Interviewer: What sort of surface does this nanobody cover? Its target is a SnoaL-like domain-containing protein from Actinomycetes.

The target sequence is: MTQSNDTLFREFVEAFNTKDADRLAPYLHPDVVFHAYGDERVRGLDAVLDVWRGVFGTFAEIRFATVHQAVDGDVVIAEQVHGLGLPGRPVASVMNMAIYEIRDGRIAAWRDYTNPQYASTLVSG

The starting nanobody is: QLQLVESGGGLVQAGGSMRLSCAASRNIDNSVMGWHRQAPGKQRELVAKIVVDSTTYADSVKGRFTISRDNTKNTVYLQMNSLKVEDTAVYYCAAQSLTSFRRYWGQGTQVTVSS

In silico complex, binder last:
Amino acid sequence: MTQSNDTLFREFVEAFNTKDADRLAPYLHPDVVFHAYGDERVRGLDAVLDVWRGVFGTFAEIRFATVHQAVDGDVVIAEQVHGLGLPGRPVASVMNMAIYEIRDGRIAAWRDYTNPQYASTLVSG
Amino acid sequence: QLQLVESGGGLVQAGGSMRLSCAASRNIDNSVMGWHRQAPGKQRELVAKIVVDSTTYADSVKGRFTISRDNTKNTVYLQMNSLKVEDTAVYYCAAQSLTSFRRYWGQGTQVTVSS
């Protein structure tokens, strides 16, 4: 490892703000698992990128900002505000907590925790 | 878990109309619903999507196609008017959860536009 996990995560967040799923690929392990709590896991780089292509095609505005970030060895824990704006609507501020496990300099596990009903209300409001 | 089943495809003459339906196996209130299509030898492309009351259309179908949803029936529709031979494709219903972001795909329905 030649890059700190703290820096890796900051760069990954900046990639989200470009709304280009191909920009996410360098940060994700080929065997990455994305898991939104309460739903099925999405396994593998291609499947996870497909999720984010859908997200980027849905929202006219995406602005992820880290509030707090902590590193525990190969684990990054982050509190974020997810600015998400549907076309023609104001940007909603959705609070998010997530855990990222780093392996071989890439995100191999991504566990997302939020209140899905409340987040949906904010985005749709 | 979420299953999507398309129907309403078939053969239609150029200039004609057709309505596709997509039945969801459970509630779709918190999902972006959409239609994609794939012509032989081409990549799958977005045709239309609807989230809340906002709709988006591919340039090639604007003014001819209309997406709508009936959340009480967990169903999404694609009304296709002024059909062209170039609209020939397999049409797929897609859902993306606004909460988990997981994407779900239907099996597809064939639309063939004859000249």

Designer: It covers a patch of helices, loops and a little strand, where aromatic and aliphatic side chains lie alongside acidic ones. The structures and outcomes here all come from computation, with nothing measured at the bench. Numbering is sequential along each chain and follows no antibody scheme.

Interviewer: Take the start as our working design. Would L98I, in CDR3, bind better or worse?

Designer: Worse, by prediction. The binder's L98 rests against target F59, and with isoleucine the model finds no reliable pose. The two side chains are equally large, so shape may be the issue, since isoleucine branches closer to the backbone.

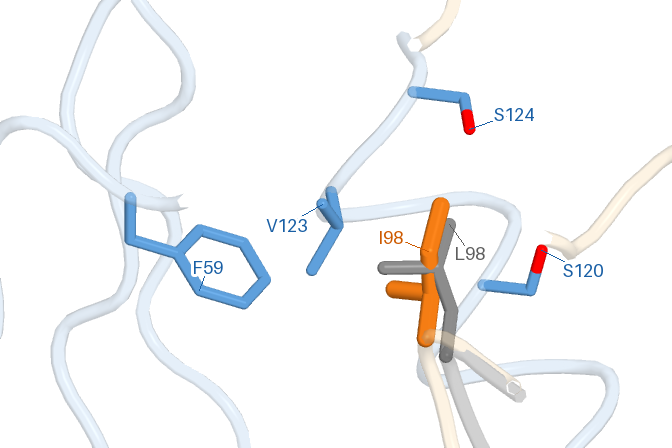
L98I near target F59, S120, V123 and S124, with the old side chain gray, the new one orange and target residues blue. Dashes in these pictures mark polar contacts in a single prediction; the description keeps to bonds found in a majority of the models.

Interviewer: Does Q96V tighten or loosen the modelled complex?

Designer: It loosens it. Q96, in CDR3, lies against target G54 and V55 and hydrogen bonds to the backbone of target V51 and V55. The variant cannot be placed with confidence, plausibly because valine is shorter and has no amide to make those bonds.

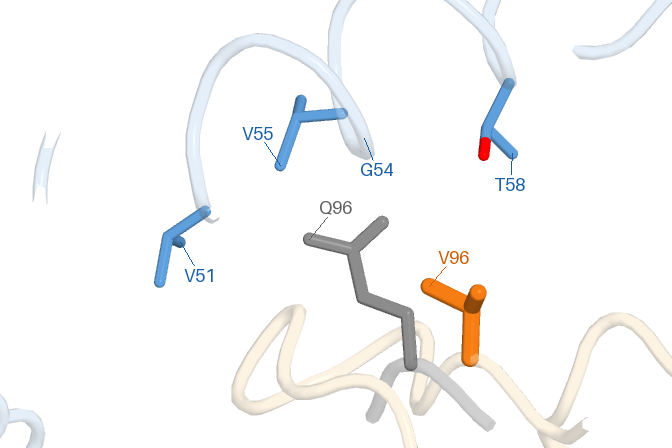
Q96V beside target V51, G54, V55 and T58.

Interviewer: Suppose I introduce R102N. What happens to binding?

Designer: Predicted binding increases, and R102N joins the working design. This CDR3 arginine forms a salt bridge with target E40, whereas asparagine hydrogen bonds to the E40 backbone and nestles against target D39. The binder's R103 loses its packing against target D50. Even so, a short polar group seems to fit the acidic loop better than a long charged one.

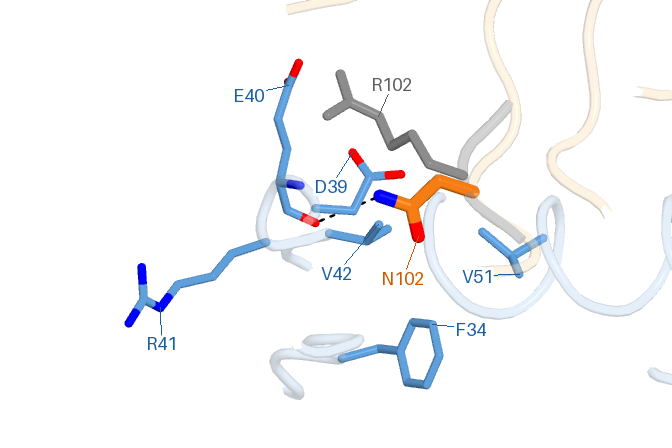
R102N with target F34, D39, E40, R41, V42 and V51.

Interviewer: Should I worry that S100Y might wreck binding?

Designer: Yes, binding is predicted to worsen greatly. The small CDR3 serine sits against target D39 and hydrogen bonds to it, while the tyrosine variant has no dependable pose. Tyrosine keeps a hydroxyl, but carries it on a ring that is probably too big for this spot.

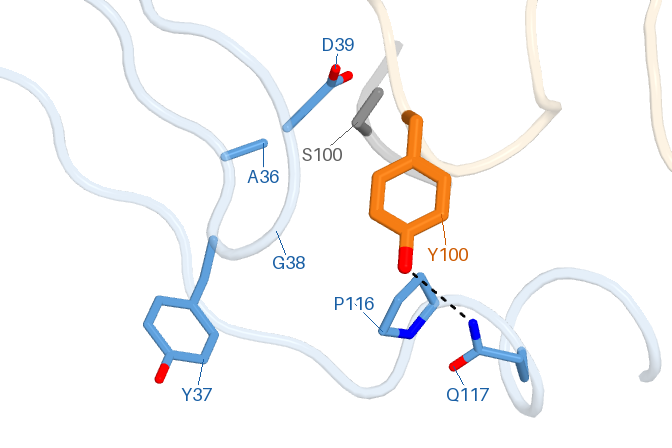
S100Y among target A36, Y37, G38, D39, P116 and Q117.

Interviewer: Would you expect F101V to bind less well than the working design?

Designer: Yes, much weaker binding is expected. F101, in CDR3, fits into a hydrophobic cluster of target W52, V55, F59 and L84. No convincing pose emerges with valine, which I infer is too small to span that cluster.

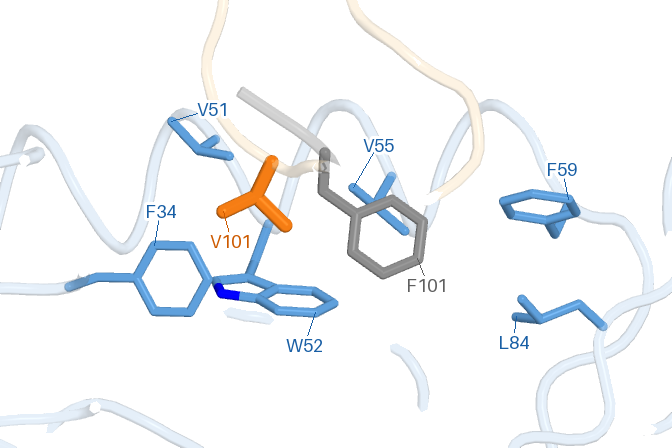
F101V with target F34, V51, W52, V55, F59 and L84.

Interviewer: Would S100D be better or worse than the working design?

Designer: Far worse, in the prediction. Serine can donate a hydrogen bond to target D39, while aspartate would put one negative charge beside another. Repulsion is a likely reason, though the variant's pose is too uncertain to show it.

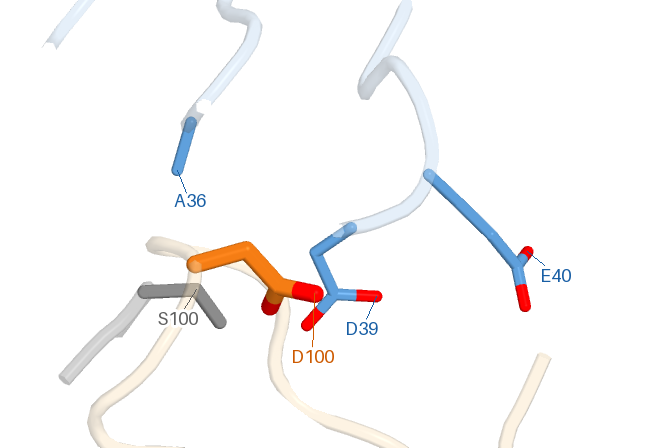
S100D laid onto the earlier design's pose, near target A36, D39 and E40.

Interviewer: Does V51Y, in the binder's CDR2, tighten or loosen the complex?

Designer: It loosens the modelled complex. Valine touches target L86, and tyrosine keeps that contact while reaching target S124. The binder's L98 also comes to meet L86, but its Q96 loses the hydrogen bond to the backbone of target V51. The ring may shift how the binder sits, costing more than the added contacts return.

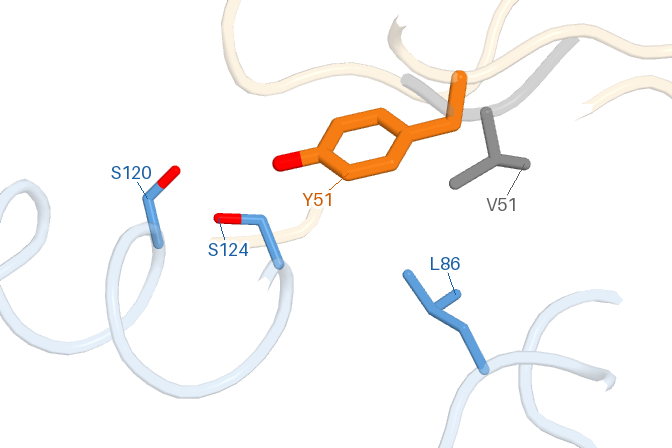
Binder V51Y with target L86, S120 and S124.

Interviewer: What happens if I put in F101M?

Designer: Computed binding decreases. Methionine keeps phenylalanine's contacts with target W52, V55 and F59 but misses L84, and the binder's Q96 again loses its bond to target V51. The setback is milder than with valine, suggesting that a long hydrophobic chain partly stands in for the ring.

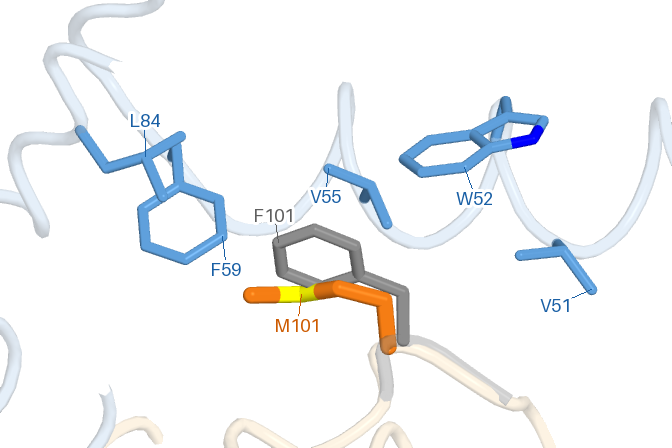
F101M among target V51, W52, V55, F59 and L84.

Interviewer: Is T99S cause for concern?

Designer: No, it seems to leave predicted binding alone. This CDR3 threonine touches target P116 and S120, and serine retains only P116. The extra methyl group apparently contributes little, but with nothing gained, the working design keeps T99.

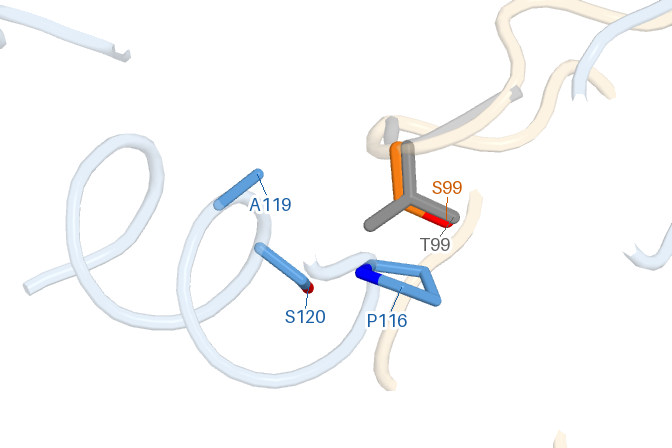
T99S beside target P116, A119 and S120.

Interviewer: Is weaker binding predicted for F101N+Y104R?

Designer: Yes, far weaker binding is predicted. In the working design, F101 occupies the hydrophobic cluster and Y104, also in CDR3, hydrogen bonds to target D39. The double variant has no trustworthy pose. A polar asparagine would seem ill suited to the cluster, but the two mutations' effects cannot be separated.

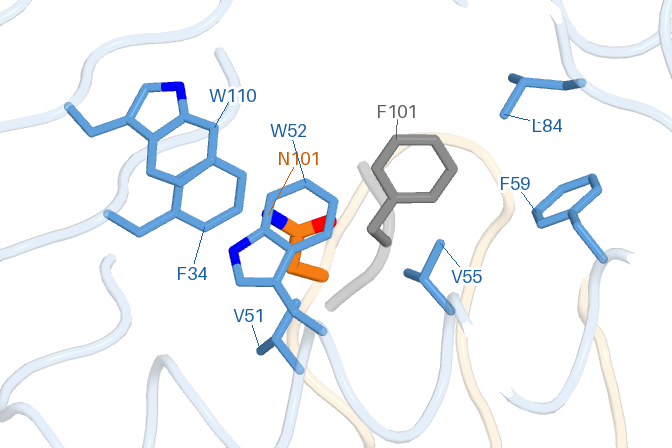
F101N laid onto the earlier design's pose, with target F34, V51, W52, V55, F59, L84 and W110.

Interviewer: Would Q96T bind better or worse?

Designer: Much worse, according to the model. Glutamine lies along the target helix at G54 and V55 and bonds to its backbone, whereas threonine makes no consistent target contact. With valine also falling short, this position seems to need glutamine's reach, which a short polar side chain cannot supply.

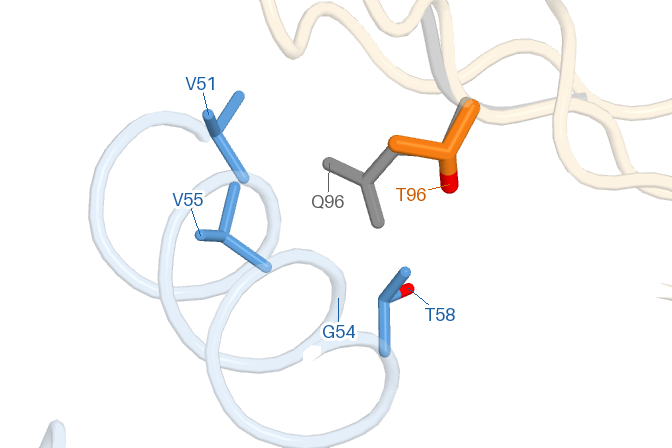
Q96T with target V51, G54, V55 and T58.

Interviewer: In the model, does S31Y+S100T tighten or loosen the complex?

Designer: It tightens the modelled complex, and both mutations enter the working design. T100 preserves serine's packing and hydrogen bond with target D39 and adds contact with target A36, while the binder's L98 gains target L86. Position 31, in CDR1, has no steady hold on the target as either residue. That makes threonine's methyl group a tempting explanation, but no variant isolates it.

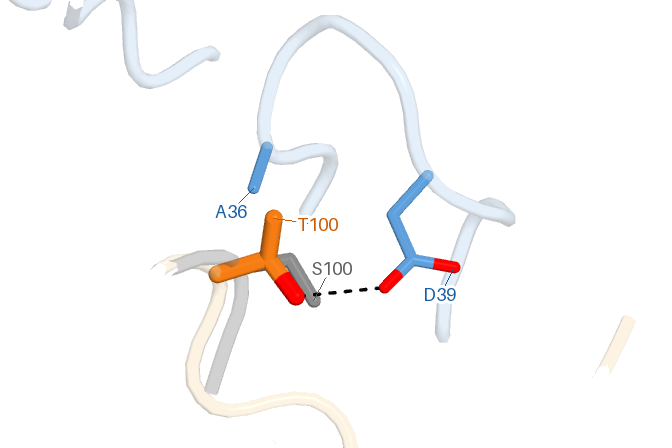
S100T beside target A36 and D39.

Interviewer: Say I introduce V32A. What does binding do?

Designer: Predicted binding increases greatly, so V32A is carried forward. This CDR1 valine presses against target T58, which alanine only grazes. Yet the binder's V51 now meets target T58 and P87, and its Q96 reaches T58 too. My reading is that removing bulk lets the neighbouring loops settle closer.

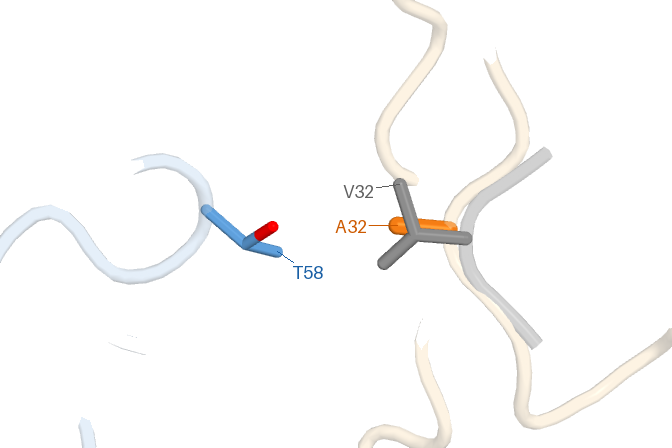
V32A next to target T58.

Interviewer: Should I be nervous about R103L?

Designer: Yes, binding is predicted to fall sharply. R103, in CDR3, runs along target D50, V51 and G54 and forms a salt bridge with D50. Leucine still touches D50 and V51 but cannot pair with the charge. The binder's W105 also loses its hydrogen bond to D50, and its Q96 gives up target T58 while regaining the backbone bond to target V51. The polar contacts around D50 appear to matter.

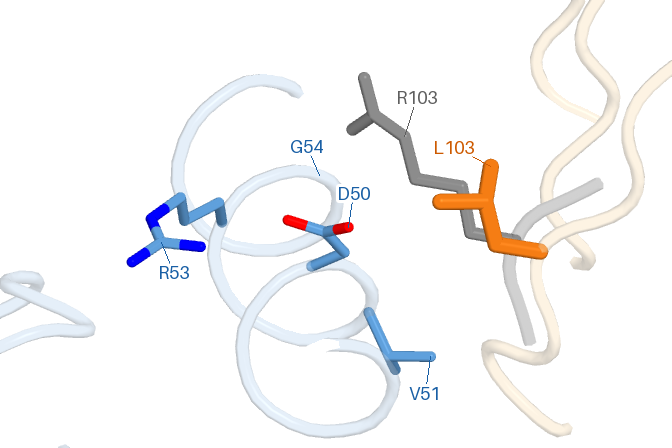
R103L with target D50, V51, R53 and G54.

Interviewer: Would you expect S54T to bind less well?

Designer: No, comparable binding is expected. Serine and threonine both lean on target P87 from this CDR2 position, so the added methyl group seems to find nothing new. The working design keeps S54.

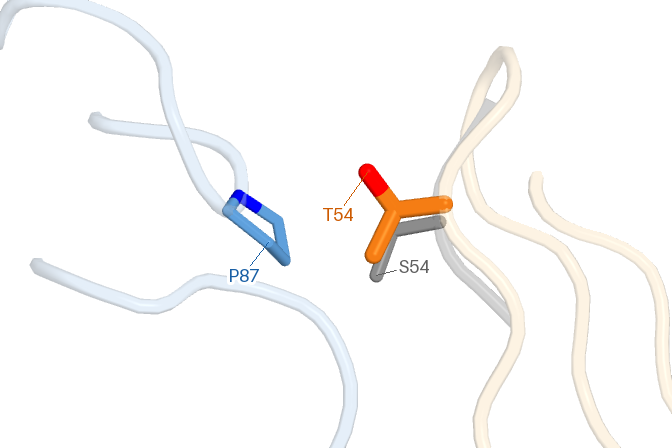
S54T beside target P87.

Interviewer: Is A32L better or worse than the working design?

Designer: It is predicted to bind far worse. Leucine makes full contact with target T58 where alanine hardly does, but the binder's V51 and Q96 both lose T58. Its N30 also loses a hydrogen bond to target S120, although its V52 picks up target V123. This fits the idea that bulk at position 32 props the interface apart.

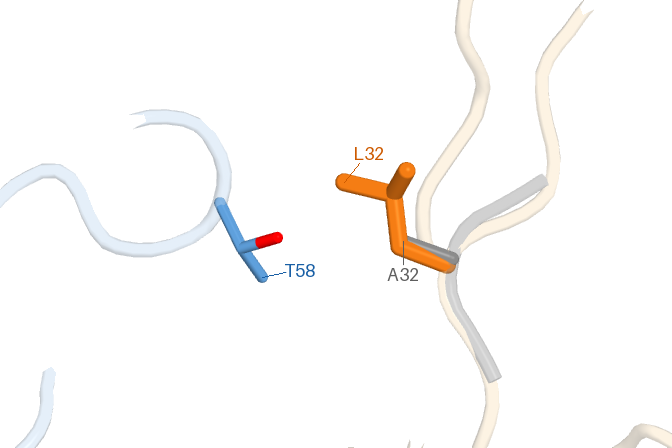
A32L next to target T58.

Interviewer: Does S54V tighten or loosen things?

Designer: Neither, as modelled binding is about the same, and serine stays. Valine touches target P87 just as serine does, which suggests the hydroxyl is dispensable here.

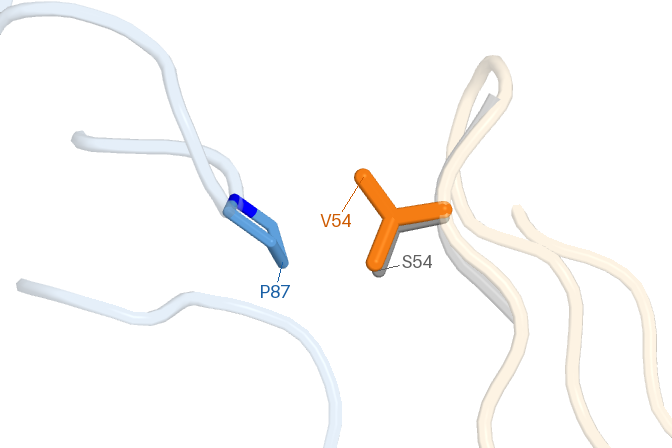
S54V beside target P87.

Interviewer: What happens to binding with Q96T+N102G?

Designer: Predicted binding decreases, so neither is kept. T96 still touches target G54 and V55 but lacks glutamine's contact with T58 and its bond to the V55 backbone. G102 merely brushes target D39, where asparagine hydrogen bonds to both D39 and the E40 backbone. The binder's A32 gains packing against target T58. Either mutation could contribute, and because the working design has changed since Q96T alone, the milder drop does not show that glycine helps.

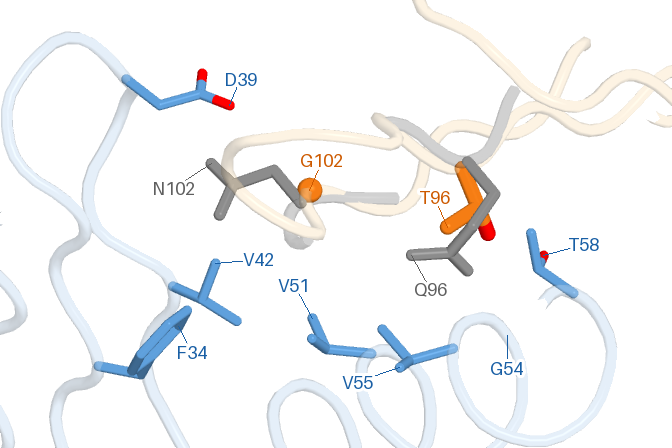
Q96T+N102G with target F34, D39, V42, V51, G54, V55 and T58.

Interviewer: Which design ranks highest overall?

Designer: The one carrying S31Y+V32A+S100T+R102N. It is predicted to bind far better than the start, and its interface is modelled with confidence.

Its sequence is: QLQLVESGGGLVQAGGSMRLSCAASRNIDNYAMGWHRQAPGKQRELVAKIVVDSTTYADSVKGRFTISRDNTKNTVYLQMNSLKVEDTAVYYCAAQSLTTFNRYWGQGTQVTVSS

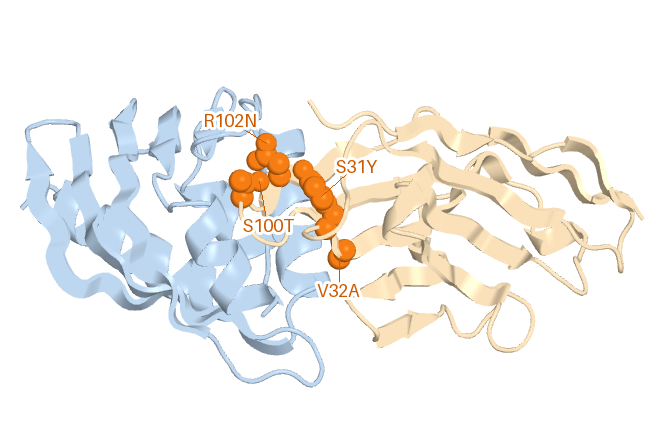
The whole final complex, with the target pale blue, the binder pale orange and the side chains that differ from the start as orange spheres.

Interviewer: So what does this target want from a binder?

Designer: The predictions favor an interface carried mainly by CDR3. They prefer phenylalanine at binder position 101 for the cluster of target W52, V55, F59 and L84, with leucine at 98 alongside. Along the target helix, they favor the binder's Q96 reaching the backbone and its R103 pairing with target D50. At the target's D39 and E40, they favor compact, neutral hydrogen bonders, the binder's N102 and T100, though the threonine's gain is seen only together with S31Y.

Outside CDR3, they favor a small alanine at binder position 32 and valine over tyrosine at 51. Binder positions 54 and 99 tolerate the small substitutions tried. The changes to avoid, as modelled, are bulk at 32, a large ring or negative charge at 100, shorter side chains at 96, isoleucine at 98, and loss of the ring at 101 or the arginine at 103.